# Antibody mutations against a Salipiger MerR family regulator

The target is a MerR family transcriptional regulator from Salipiger, possibly one domain of it.

Target sequence: MRIAEFARATGFPVDTLRYYEKIGLIDPPLRDSAGHRVYGDAELRWAEFLHRLRTTGMSISEMLAYARARAEGDATAPERAEMLRQHRAEVAARVANLQECLSVLDTKIATYEAMMSDAKGPDHAAPDHRDQRGTRPQAAE

Starting antibody Fv, numbered sequentially along each chain: VH: EVTLKESGPALVKPTQTLTLTCTFSGFSLSTSVVRVGWIRQPPGKALEWLANIWWFGVKDYNPSLKNRLTISKDTSKNQVVLTMTNMDPVDTATYYCARIKGNRFDVWGQGTMVTVSS VL: DIQMTQSPSSLSASVGDRVTITCLASEDIGNYLAWYQQKPGKAPKLLIYAASSLESGVPSRFSGSGSGTDYTLTISSLQPEDFATYYCQQSDFVLWTFGGGTKVEIK

All structures and binding effects here are computed predictions that would need testing in the lab.

(1) Problem: How does light-chain S91Y affect binding? Solution: Predicted binding is impaired. Ser91 only grazes target Ser59 and Ser61, so there may be too little room for a ring, but the modelled complex is too uncertain to tell. The parent, meaning the best design so far, stays until a variant beats it.

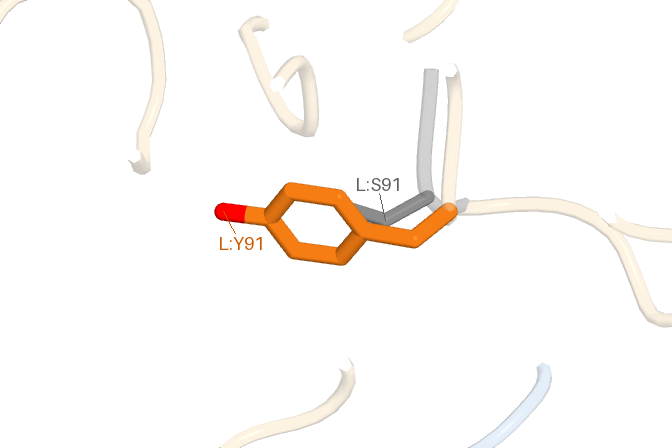
Light-chain S91Y, with the old side chain gray and the new one orange; target residues, blue in close-ups, are too distant to appear here. The close-ups each come from a single predicted structure, whose polar contacts are dashed; the description keeps to bonds found in a majority of the models.

(2) Problem: Do heavy-chain W54Y and light-chain D92F strengthen binding? Solution: No, predicted binding gets weaker. In the parent, Trp54 rests against target Glu62, Ala65 and Met83, while Asp92 forms a salt bridge with target Arg54. The variant cannot be placed reliably, and either the smaller ring at 54 or the missing charge at 92 could be responsible.

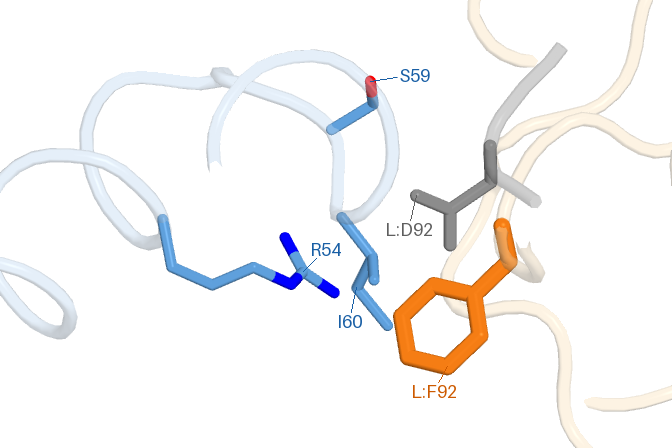
Light-chain D92F beside target Arg54, Ser59 and Ile60.

(3) Problem: What is the verdict on heavy-chain V33N with light-chain D92F? Solution: Unfavourable; computed binding goes down. Val33, which lies against target Glu82 and Gln86, becomes polar, and position 92 again loses the charge that pairs with target Arg54. With no dependable structure, the new contacts are unknown.

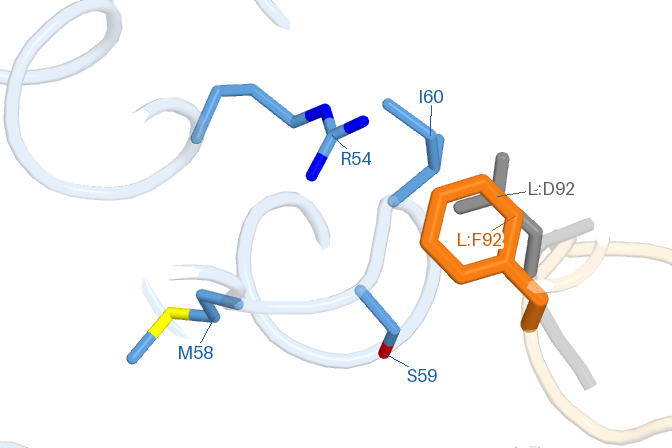
Light-chain D92F with target Arg54, Met58, Ser59 and Ile60.

(4) Problem: Is heavy-chain W54L worth pursuing? Solution: No, it is predicted to bind worse. Leucine probably cannot cover target Glu62, Ala65 and Met83 as the broad tryptophan ring does, although the variant's binding geometry is unresolved.

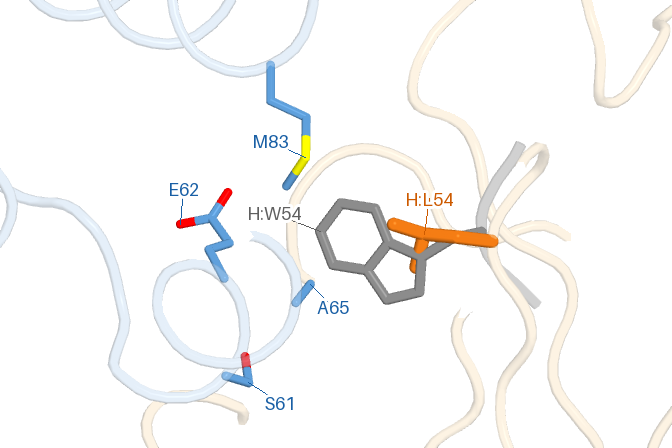
Heavy-chain W54L among target Ser61, Glu62, Ala65 and Met83.

(5) Problem: Is binding preserved, improved or reduced after heavy-chain N103S and light-chain D92E? Solution: Predicted binding is reduced. Asn103 hydrogen-bonds to target Ser59 and Glu62, which a shorter serine may struggle to reach. Glu92 keeps the negative charge on a longer side chain. No trustworthy complex emerges, and the two effects cannot be separated.

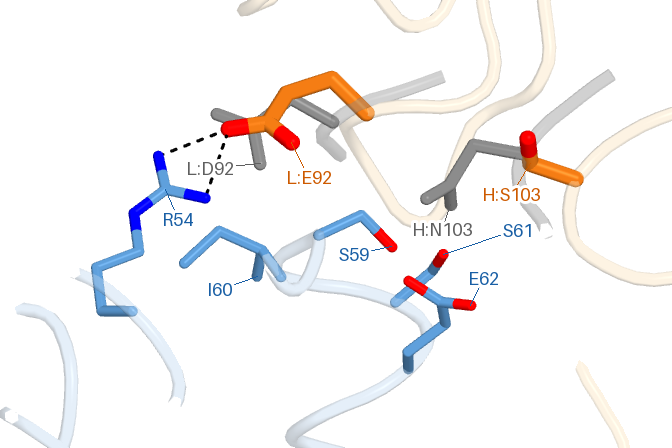
Light-chain D92E and heavy-chain N103S with target Arg54 and Ser59 through Glu62.

(6) Problem: Does light-chain Y32I raise, lower or preserve binding? Solution: It raises predicted binding greatly. Tyr32 covers the target loop from Gly57 to Ser59 and hydrogen-bonds to the backbone of Gly57 and Met58. Ile32 keeps only the packing against Ser59, while heavy-chain Arg104 gains a salt bridge with target Glu90. A compact hydrophobic residue may let the whole antibody settle more comfortably, outweighing the lost hydrogen bonds. Y32I joins the parent.

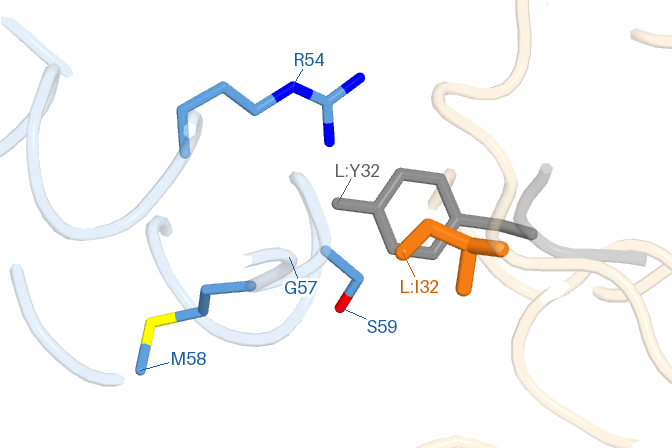
Light-chain Y32I beside target Arg54, Gly57, Met58 and Ser59.

(7) Problem: What is the outcome of heavy-chain V33Y with W55N? Solution: Modelled binding is severely impaired. Position 33 moves from target Glu82 and Gln86 to Ala89 and Glu90, and position 55 trades packing against target Glu79 for a backbone hydrogen bond to Glu62. The antibody shifts, separating heavy-chain Trp54 from target Met83 and light-chain Val94 from target Ser61. Heavy-chain Asn103 also loses its hydrogen bond to target Ser59. This wider disruption likely explains the drop.

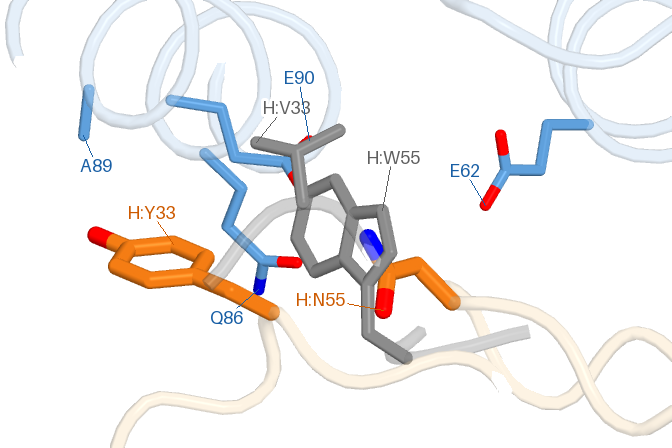
Heavy-chain V33Y and W55N, with the old binder overlaid on the new pose, near target Glu62, Gln86, Ala89 and Glu90.

(8) Problem: Do light-chain I29L and D92I strengthen binding? Solution: No, binding is expected to weaken. Position 29 only brushes target Arg54 before and after. Ile92 retains backbone hydrogen bonds with target Ile60 and Ser61, but replaces the Arg54 salt bridge with simple packing, which seems the likelier cost.

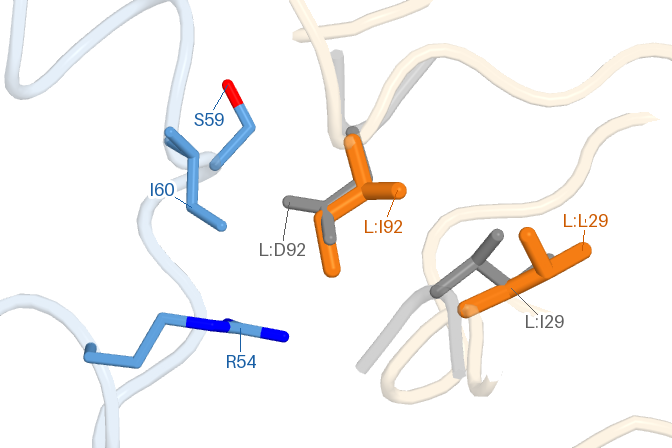
Light-chain D92I and I29L near target Arg54, Ser59 and Ile60.

(9) Problem: What verdict do heavy-chain K101T and light-chain G30Q earn? Solution: Neutral; predicted binding is about flat. Thr101 gives up lysine's faint contact with target Gln86, while Gln30 leans on target Arg54, which glycine hardly reaches. Heavy-chain Arg104 loses its salt bridge with target Glu90, so gains and losses may cancel. Neither mutation is kept.

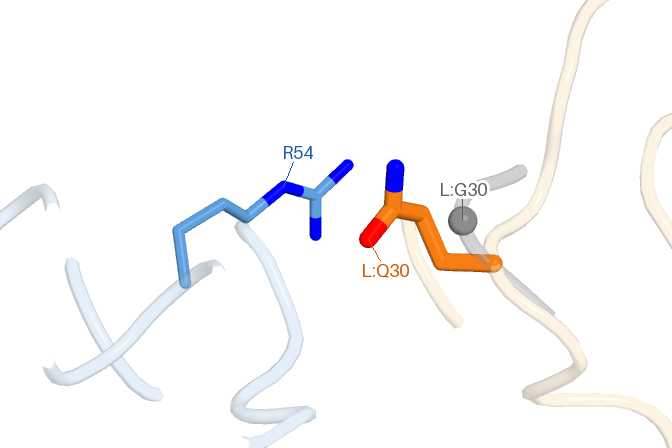
Light-chain G30Q beside target Arg54.

(10) Problem: Is light-chain S91N with F93M worth pursuing? Solution: No, it is predicted to bind far worse. Position 91 stays in marginal contact with target Ser59 and Ser61. Phe93 touches target Tyr19 and Ile60, whereas Met93 keeps only Tyr19. Losing the ring may matter, but these modest changes do not fully explain so large a fall.

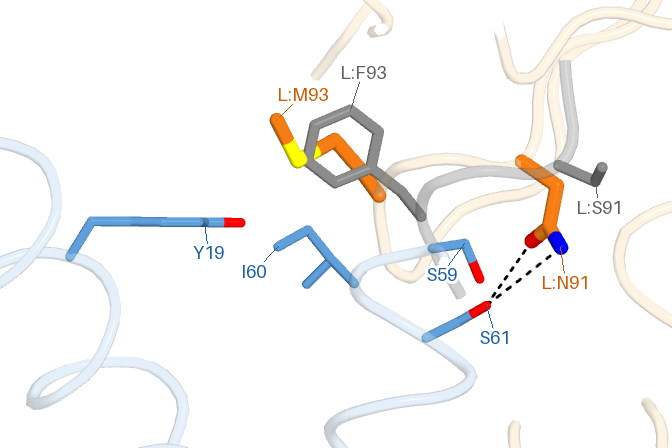
Light-chain F93M and S91N with target Tyr19, Ser59, Ile60 and Ser61.

(11) Problem: Is binding preserved, improved or reduced after light-chain S53E and D92Y? Solution: Computed binding is reduced. Ser53 has no stable partner, and Glu53 only skims target Arg94. Tyr92 hydrogen-bonds to target Arg54 and lies against Arg54, Ser59 and Ile60, yet this apparently fails to make up for the salt bridge.

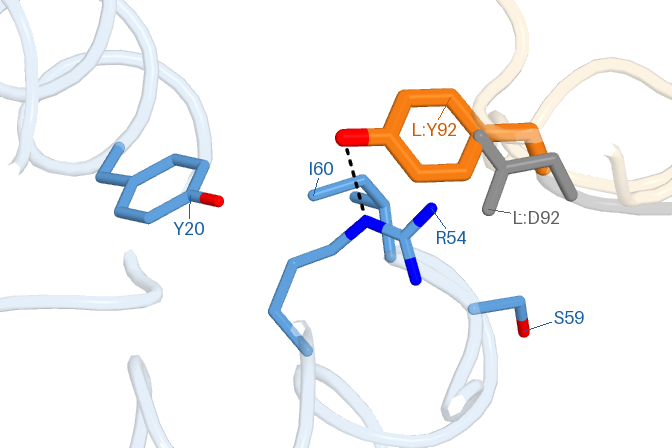
Light-chain D92Y among target Tyr20, Arg54, Ser59 and Ile60.

(12) Problem: Does light-chain D92L alone raise, lower or preserve binding? Solution: It lowers predicted binding. Leu92 sits against target Ser59 and Ile60 and keeps the backbone pairing with Ile60 and Ser61, but cannot form a salt bridge with Arg54. As a lone mutation, it gives the clearest evidence that the negative charge matters.

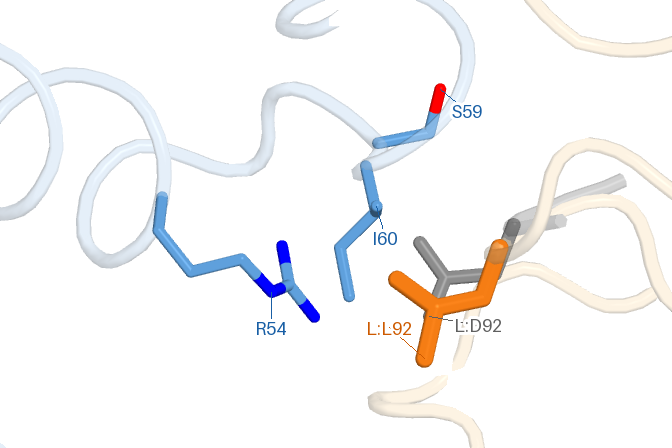
Light-chain D92L beside target Arg54, Ser59 and Ile60.

(13) Problem: How does heavy-chain F56Y affect binding? Solution: Predicted binding is impaired. The ring keeps target Glu79 but leaves Met83 for Glu72 and Thr76, and heavy-chain Trp54 loses Met83 too. Heavy-chain Trp55 gains contact with target Arg80, and light-chain Ser91 a backbone hydrogen bond to target Ser61. The added hydroxyl may draw the ring toward polar neighbours at the expense of more valuable methionine packing.

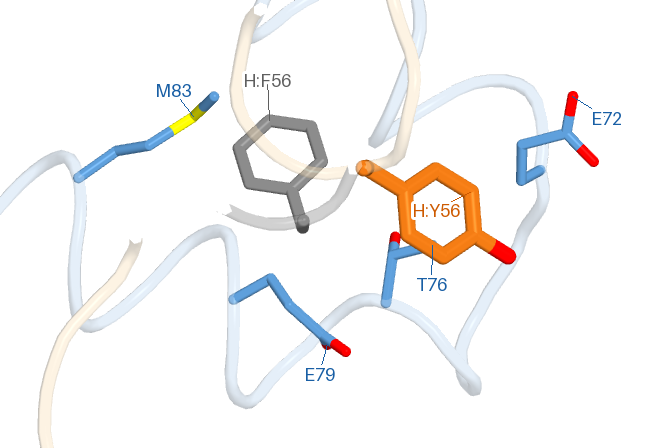
Heavy-chain F56Y with target Glu72, Thr76, Glu79 and Met83.

(14) Problem: Does light-chain I32T strengthen binding? Solution: No, modelled binding gets much weaker. Thr32 still touches target Ser59, although light-chain Val94 loses target Ser61. The contacts say little about the size of the drop. Taken with tyrosine, the result suggests that this site prefers a medium-sized, fully nonpolar side chain.

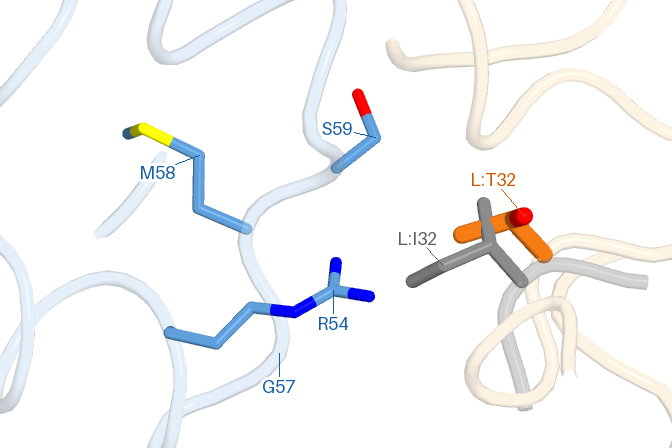
Light-chain I32T beside target Arg54, Gly57, Met58 and Ser59.

(15) Problem: What is the verdict on heavy-chain W55E with light-chain F93G? Solution: Unfavourable; predicted binding goes down. Glu55 replaces a ring resting on target Glu79 with a possibly repulsive charge, and Gly93 gives up target Tyr19 and Ile60. Heavy-chain Arg35 gains a salt bridge with target Glu62, but heavy-chain contacts with target Ser59, Met83 and Gln86 are lost or rearranged. Removing either ring could be costly.

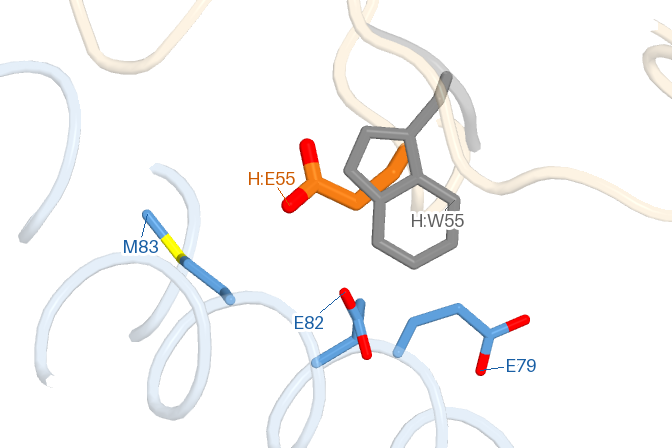
Heavy-chain W55E near target Glu79, Glu82 and Met83.

(16) Problem: Is light-chain G30N with D92E worth pursuing? Solution: Yes, it is predicted to bind better. Asn30 nestles against target Arg54, which glycine scarcely touches. Glu92 preserves the salt bridge and backbone hydrogen bonds while adding packing against target Ile60. In the heavy chain, Trp55 takes over target Gln86 from Val33, and Val58 gains target Ala65 and Arg68. Extra packing around an intact charge pair plausibly helps, though neither mutation can claim the credit alone. Both join the parent.

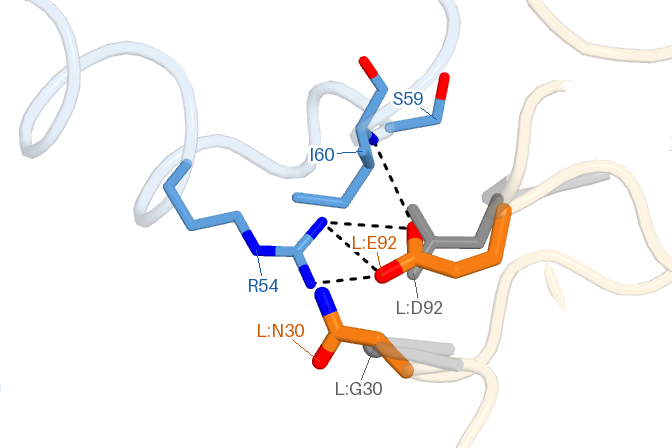
Light-chain D92E and G30N with target Arg54, Ser59 and Ile60.

(17) Problem: Is binding preserved, improved or reduced after heavy-chain V33K? Solution: Predicted binding is improved. Lys33 keeps valine's contact with target Glu82, adding a salt bridge with Glu79 and a backbone hydrogen bond to Gln86. Heavy-chain Trp55 gains a hydrogen bond to target Glu79, while heavy-chain Phe56 loses target Ala65. A long, positive side chain appears well suited to this acidic helix. V33K is kept.

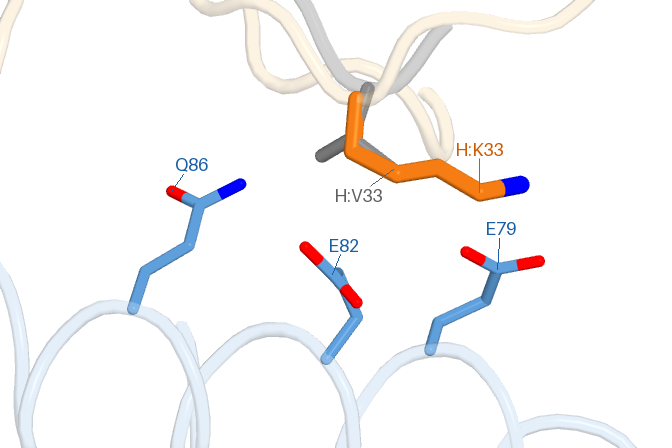
Heavy-chain V33K beside target Glu79, Glu82 and Gln86.

The best design combines heavy-chain V33K with light-chain G30N, Y32I and D92E. It is predicted to bind far better than the start, and its interface is modelled with confidence.

Final sequence: VH: EVTLKESGPALVKPTQTLTLTCTFSGFSLSTSKVRVGWIRQPPGKALEWLANIWWFGVKDYNPSLKNRLTISKDTSKNQVVLTMTNMDPVDTATYYCARIKGNRFDVWGQGTMVTVSS VL: DIQMTQSPSSLSASVGDRVTITCLASEDINNILAWYQQKPGKAPKLLIYAASSLESGVPSRFSGSGSGTDYTLTISSLQPEDFATYYCQQSEFVLWTFGGGTKVEIK

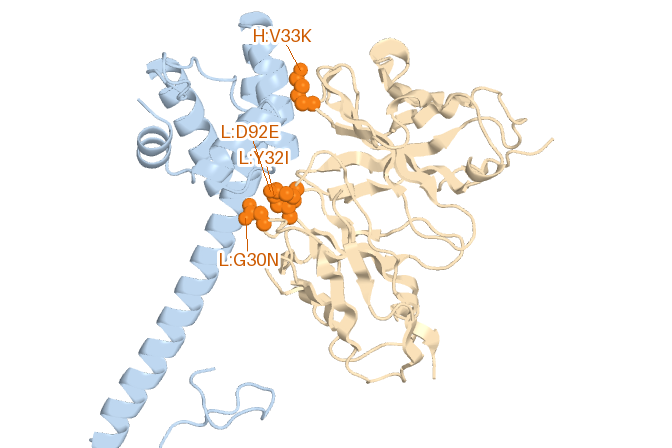
The final complex, with the target pale blue, the binder pale orange and side chains that differ from the start as orange spheres.

Along the target's helices, the predictions favor aromatic packing supported by complementary charges. Heavy-chain Trp54, Trp55 and Phe56 gather around target Met83, while heavy-chain Lys33, Asp60 and Arg104 pair with target Glu79, Arg68 and Glu90, respectively. Heavy-chain Asn103 supplies hydrogen bonds to target Ser59 and Glu62.

In the light chain, they favor an acid at 92 facing target Arg54, with the best result coming from Glu92 together with Asn30. They also favor nonpolar Ile32 against target Ser59 and, more tentatively, aromatic Phe93 against target Ile60.

The predictions argue against uncharged residues at light-chain 92, tyrosine or threonine at light-chain 32, and a bulky ring at light-chain 91. In the heavy chain, they discourage shrinking Trp54 or adding a hydroxyl to Phe56, both of which risk the packing around target Met83.